Client: What is the target, and where does the binder sit?

Consultant: It is immunity protein 35 of a polymorphic toxin system from Pseudonocardia. The site combines an exposed strand edge, a hydrophobic patch along a helix, and a charged loop.

Client: I have a 64-residue minibinder to start from.

Target: MSRTEVRRDDGELIGFVEPAPDGGGWRALAVFGAELATAPDRDSAIAEVRAAGLGVLAERWWYRDGEEWLPAAILEAAPGRVVAVVGDAAQFVGVIGNPDVAIPLTLTGPDAAALRRRAV

Starting binder: RRRIRIINLFGINVPVVVEEEEVSEEDIERVIRRVREEYGSPAAFRAAIARGEIDPDKVYYVRR

Here is the predicted structure of the unmutated complex.
Amino acid sequence: MSRTEVRRDDGELIGFVEPAPDGGGWRALAVFGAELATAPDRDSAIAEVRAAGLGVLAERWWYRDGEEWLPAAILEAAPGRVVAVVGDAAQFVGVIGNPDVAIPLTLTGPDAAALRRRAV
Amino acid sequence: RRRIRIINLFGINVPVVVEEEEVSEEDIERVIRRVREEYGSPAAFRAAIARGEIDPDKVYYVRR
Repeated sequence: MSRTEVRRDDGELIGFVEPAPDGGGWRALAVFGAELATAPDRDSAIAEVRAAGLGVLAERWWYRDGEEWLPAAILEAAPGRVVAVVGDAAQFVGVIGNPDVAIPLTLTGPDAAALRRRAV
Repeated sequence: RRRIRIINLFGINVPVVVEEEEVSEEDIERVIRRVREEYGSPAAFRAAIARGEIDPDKVYYVRR
């Protein structure tokens, strides 16, 4: 299965799309590989990536730790890799005067792809 | 290769595209300083976003 890069008009990579594993549509993926949305066809998934842009990285994400979801705040992202503050400290990322109180996790491959936009 | 850093500018978290090789924290700070000088205040920066003069998703690239 190959994923298709999605780029802005200026050429910057902003995410990917790929067929859903169950054959029932397409997945829109962030630049680090985590799911943004699902869509019924390829063009709709591309539109989801373009709508999310890179700004989606600044939103709250969720990290699965065993049976619970912890909030996650992304500090850095690249294809197949994301650096994020996870847990209660994530809510304070970006608050003036608070950037150095938490130790981030570096997640790669499947672990990076497991972050979610919603705690489900 | 390239990476995206999330940087707080005037209380807004914005993505910044960084050339992975040779880009230092000093290079990133230079971009931050340039933005601060250009807009001067949180109010001016937020107003520029509201007027559509800035797209937070296309903020800046950092290179050596």

Consultant: All the structures and outcomes here are computed predictions, with no experimental check. Each mutant is built on, and compared with, the best design so far, which I call the template.

Client: What about R3→W/I6→F? R3 forms a salt bridge with target E76. I6 lies against target L57, A58, I74 and L75, pairing its backbone with that of L75.

Consultant: That mutant is a poorer predicted binder, with no reliable placement on the target. Phenylalanine may be too bulky for the patch, though losing the salt bridge could also matter.

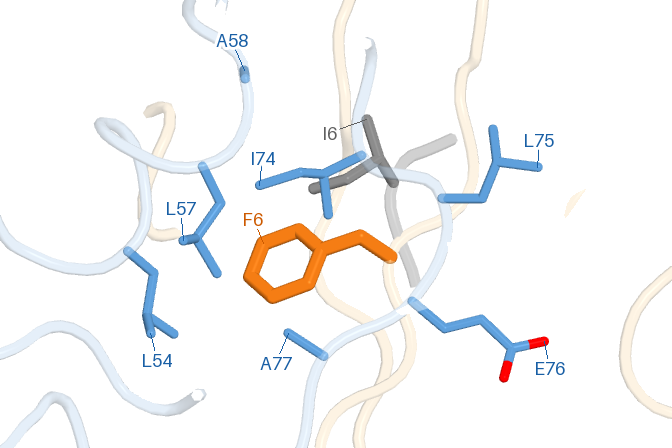
I6→F beside target L57, A58, I74 and L75, with the old side chain gray, the new one orange and target residues blue. Dashes in these pictures mark polar contacts in a single prediction; only those that persist from model to model count as bonds in the text.

Client: And I4→R/E20→K? I4 touches target V31, L54 and L57 and pairs with the backbone of target A77. E20 has no lasting contact.

Consultant: The pair is computed to be unfavorable, and the binding mode becomes uncertain. Burying a charge among hydrophobic side chains is a plausible cause, but neither edit is isolated.

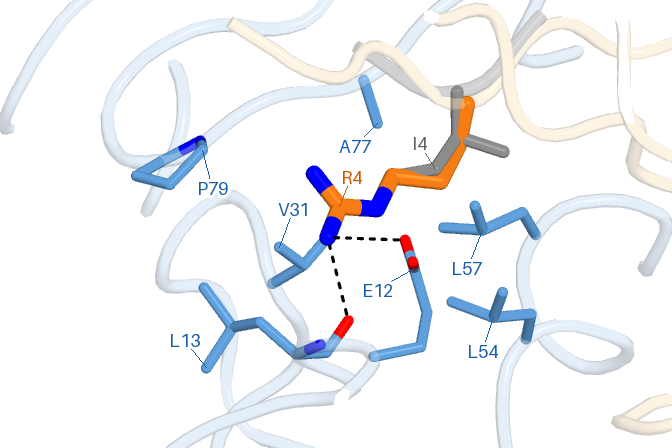
I4→R near target V31, L54, L57 and A77.

Client: How does P15→K/D57→Q/Y61→S fare? P15 rests on target L54 and G55. D57 touches L54 too, and hydrogen-bonds to the G55 backbone and, through its own backbone, to target R8. Y61 hydrogen-bonds to target E12.

Consultant: It is predicted to be damaging. No trustworthy arrangement emerges, and with three contact residues changed, none can be singled out.

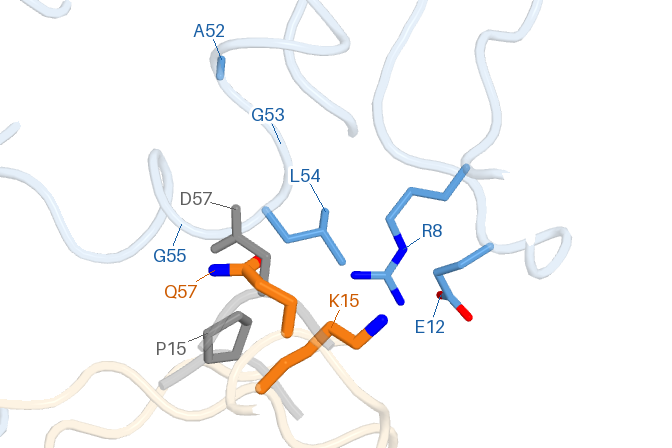
D57→Q/P15→K with target R8, E12, L54 and G55.

Client: What of R5→S/K58→R? R5 has a salt bridge to target E76, and K58 leans on target R8.

Consultant: These edits are predicted to be tolerated, without gain, so the template stays. S5 only grazes target L75 and E76, and R58 finds no stable partner. New contacts, binder D57 with target G53 and binder V59 with target R8, may compensate.

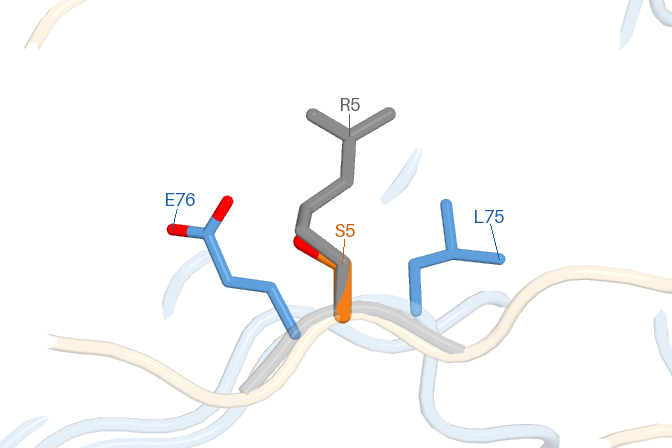
R5→S beside target L75 and E76.

Client: Take R3→Y/V17→L/D57→I. R3 pairs with target E76, V17 touches target E12, and D57 meets target R8, L54 and G55.

Consultant: Predicted binding is about level, and the edits are not kept. Y3 and L17 retain their predecessors' neighbors, while I57 touches only target L54. Packing may make up for the lost polar bonds.

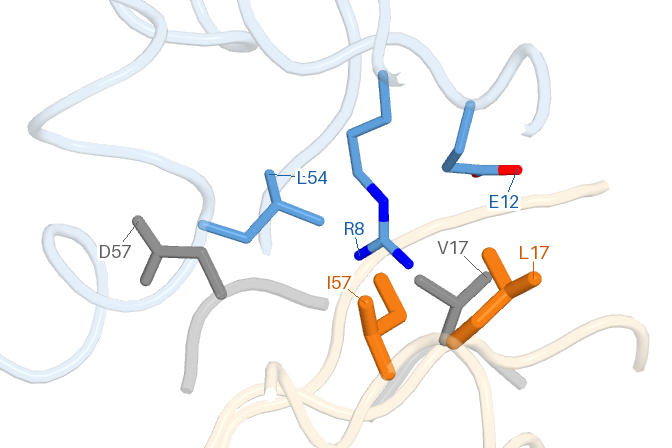
D57→I/V17→L near target R8, E12 and L54, with the old binder laid onto the new pose.

Client: And R3→A/Y60→K? R3 has that bridge to target E76, while Y60 makes no consistent contact.

Consultant: This is a better predicted binder and becomes the template. A3 still touches target E76. K60 forms salt bridges with target D10 and E12, despite the like charge of target R8 nearby. Binder E20 now bridges to target R81, close to E76, while binder D57 loses its bond to target G55. Lysine plausibly suits the acidic loop, though either edit could contribute.

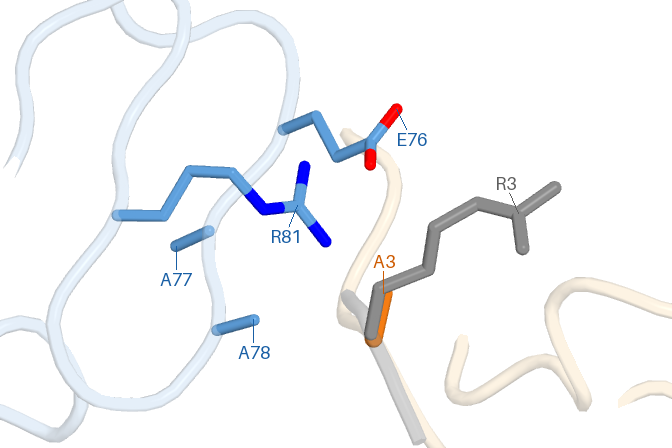
R3→A with target E76, A77, A78 and R81.

Client: What happens with R2→K/K58→Y? R2 bridges to target E12, and K58 lies against target R8.

Consultant: The pair is computed to be neutral, leaving the template unchanged. K2 keeps the bridge. Y58 contacts target R8, D10, E12 and L54, hydrogen-bonding to D10, and binder D55 bridges to R8. However, binder K60 loses its D10 bridge and binder D57 its R8 bond, so gains and losses may cancel.

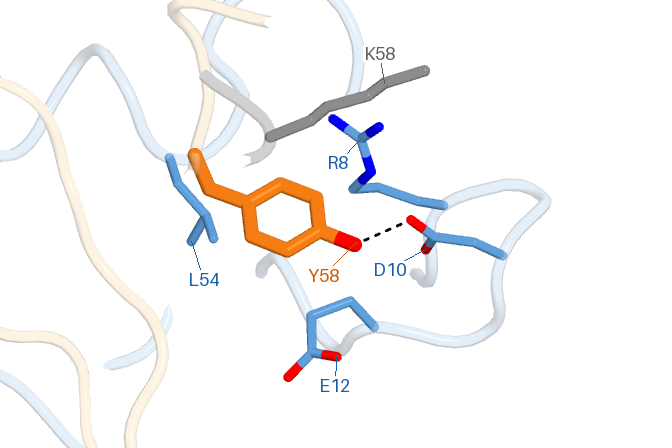
K58→Y among target R8, D10, E12 and L54.

Client: How about I4→T/I6→W/E20→V? Both isoleucines sit on the hydrophobic patch, and E20 pairs with target R81.

Consultant: That is predicted to be severely damaging, and the binder cannot be placed with confidence. Threonine offers less hydrophobic surface, tryptophan may crowd the strand edge, and valine cannot form a salt bridge. Any of these could matter.

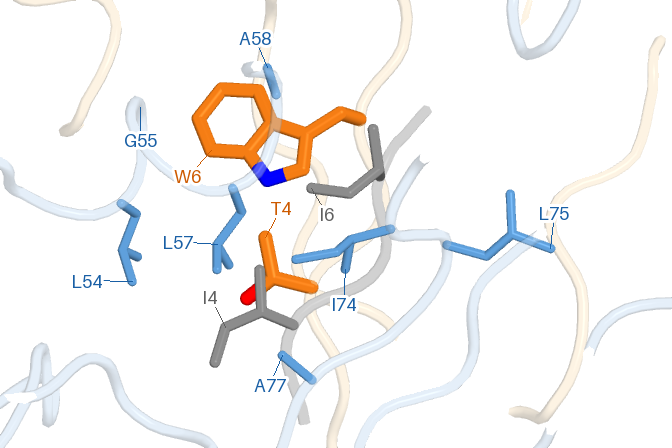
I6→W/I4→T near target L54, L57, I74 and L75.

Client: And R2→K/R36→E? R2 pairs with target E12, while R36, on the binder's first helix, has no regular target partner.

Consultant: Both are predicted to be tolerated, with no real change, and the template stands. K2 bridges to target E12 and E36 stays off the interface. Either positive side chain seems to serve at binder position 2.

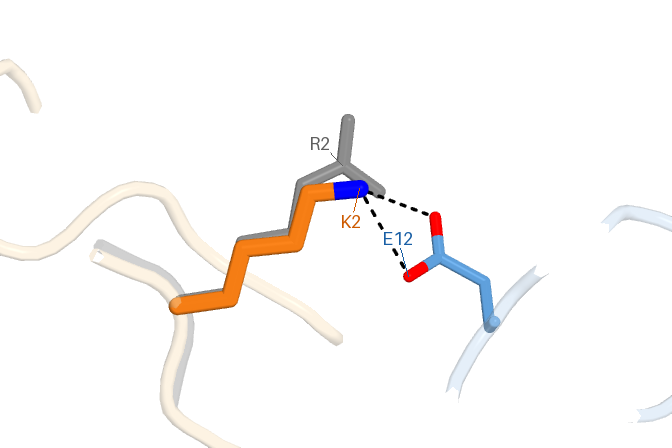
R2→K beside target E12.

Client: What about A3→R/I6→F? A3 touches target E76, and I6 contacts target L57, A58, I74 and L75.

Consultant: This mutant is a far poorer predicted binder, with no dependable pose. Arginine at position 3 is compatible with docking in the starting design, so suspicion falls mainly on the rigid phenylalanine ring.

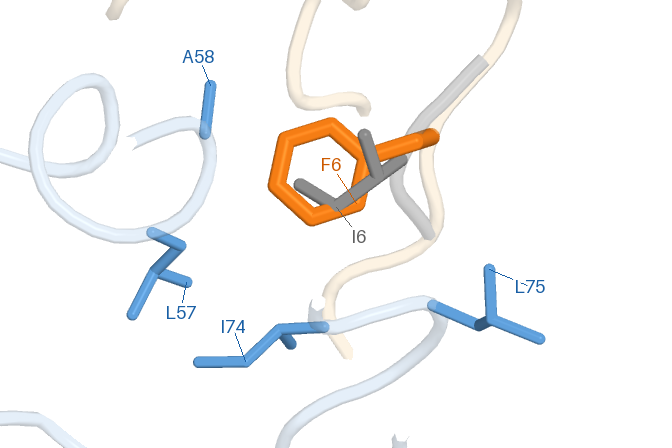
I6→F with target L57, A58, I74 and L75.

Client: Consider I4→Q/I6→T, at the two residues covering the patch around target L57.

Consultant: It is computed to be strongly unfavorable, and no clear binding mode remains. Polar side chains probably pay to shed water here while giving little hydrophobic packing back.

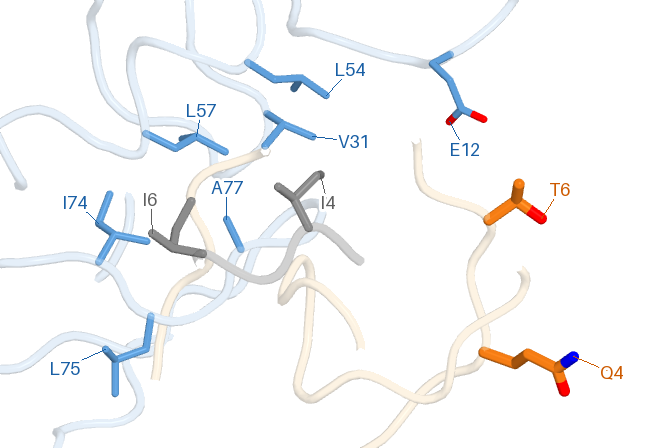
I4→Q/I6→T near target V31, L54, L57 and I74, with the mutant laid onto the earlier design's pose.

Client: What does A3→R/I4→L/D57→L do? A3 touches target E76, I4 meets target V31, L54 and L57, and D57's backbone bonds to target R8.

Consultant: The combination is predicted to be very damaging, leaving the pose unresolved. Leucine lacks isoleucine's strand-favoring beta branch, so shape may matter as well as hydrophobicity, but the other edits cloud that reading.

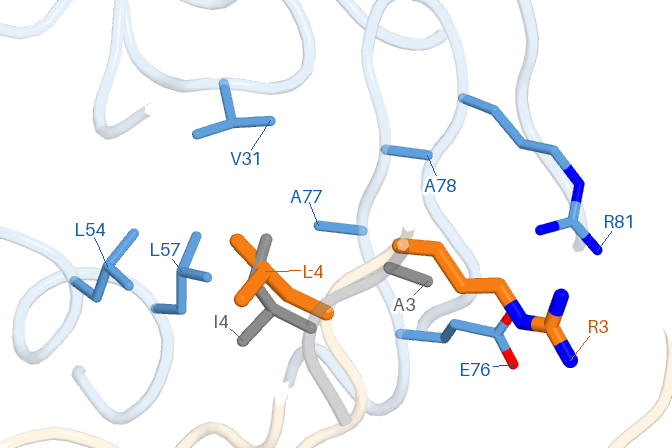
I4→L/A3→R with target V31, L54, L57 and E76.

Client: And P15→A/E20→Y? P15 lies on target L54 and G55, and E20 bridges to target R81.

Consultant: The result is a poorer predicted binder whose position is uncertain. It may miss proline's rigidity and packing, the salt bridge, or both.

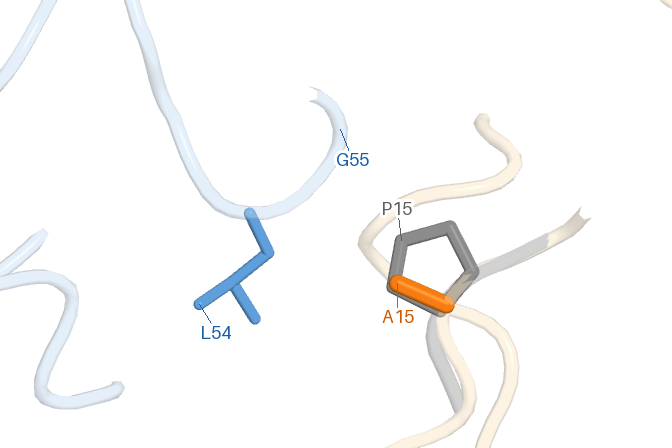
P15→A beside target L54 and G55.

Client: How does V31→F/R36→E do? Both are in the binder's first helix, and neither keeps contact with the target.

Consultant: It is computed to be highly favorable and becomes the template. Neither new residue engages the target, and bridges from binder R5 to target E76 and binder K60 to target E12 disappear, so the contacts do not explain the gain. R36→E is neutral alongside R2→K, which hints at F31, perhaps acting through the binder's own packing.

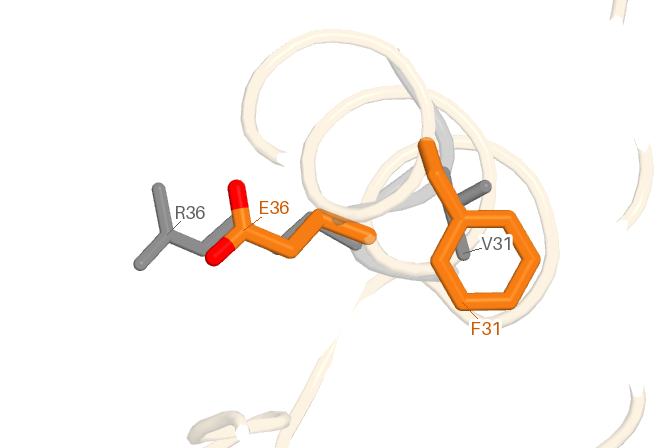
V31→F/R36→E on the binder, with no target residue close enough to draw.

Client: What of R2→K/F10→Y/K58→Y? R2 pairs with target E12, loop residue F10 has no steady partner, and K58 touches target R8.

Consultant: This set is predicted to be advantageous and is carried forward. K2 keeps its bridge, Y10 stays off the interface, and binder P15 loses contact with target G55. Y58 spreads over target R8, D9 and D10, hydrogen-bonding to D9. Unlike in the earlier Y58 mutant, binder K60 keeps its D10 bridge and binder D57 its R8 bond. That may explain the difference, although the edits are not separated.

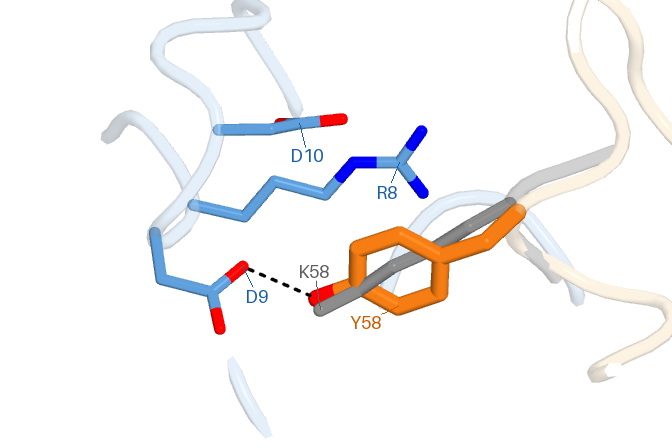
K58→Y against target R8, D9 and D10.

Client: And R1→E/D57→V? R1 has no lasting contact, and D57's backbone bonds to target R8.

Consultant: That gives a much poorer predicted binder. E1 finds no partner, and V57 touches target L54 instead of bonding to R8. Binder Y58 loses its bond to target D9, and binder K60 its bridge to target D10. Y58 does reach target E12, and binder R5 regains its bridge to target E76. Aspartate may help hold this binder loop in place, though the charge reversal could also contribute.

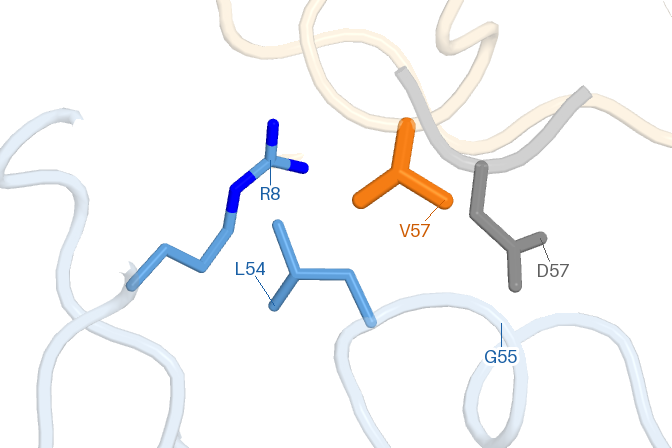
D57→V near target R8, L54 and G55.

Client: What about D57→W/K60→R? D57 has that bond to target R8, and K60 bridges to target D10.

Consultant: These edits are computed to be sharply unfavorable. W57 rests on target G55, and R60 has no stable contact. Binder Y58 loses its bond to target D9, and binder N8 leaves target G94. New bridges, binder R5 to target E76 and binder D55 to target R8, apparently cannot offset a disturbed loop.

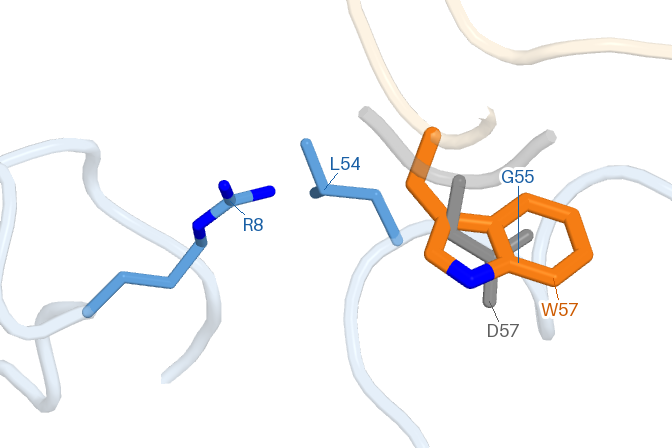
D57→W near target R8, L54 and G55.

Client: Which design comes out best overall?

Consultant: The one carrying R2→K/R3→A/F10→Y/V31→F/R36→E/K58→Y/Y60→K. It is a far better predicted binder than the start, with a confidently modelled interface.

Final binder: RKAIRIINLYGINVPVVVEEEEVSEEDIERFIRRVEEEYGSPAAFRAAIARGEIDPDYVKYVRR

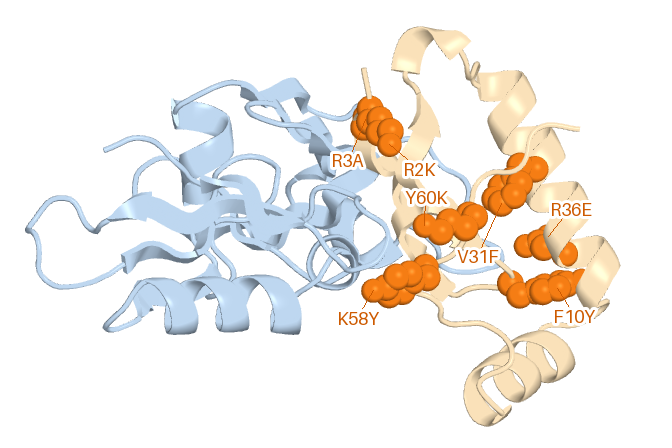
The final complex, with the target pale blue, the binder pale orange and side chains that differ from the start as orange spheres.

Client: So what does this target want from a binder?

Consultant: The predictions favor a strand that pairs with the backbone of target L75 and A77 and sets I4 and I6 on the hydrophobic patch. Every mutant replacing either isoleucine fares worse, though always with more than one edit, so charged, polar or aromatic replacements look risky, and even leucine at 4 is doubtful. Binder P15 on target L54, and binder E20 opposite target R81, also seem worth keeping.

At the target's charged loop, they favor lysine or arginine at binder position 2 for E12, lysine at 60 for D10, and tyrosine at 58 where it adds to its neighbors' bonds. Replacing binder D57 is best avoided once K60 is present, although isoleucine is tolerated there in the starting design. Binder positions 3 and 5 appear not to need their salt bridges to target E76, and alanine suffices at 3. Away from the interface, the predictions favor F31 with E36 in the binder's helix, for reasons the contacts do not reveal.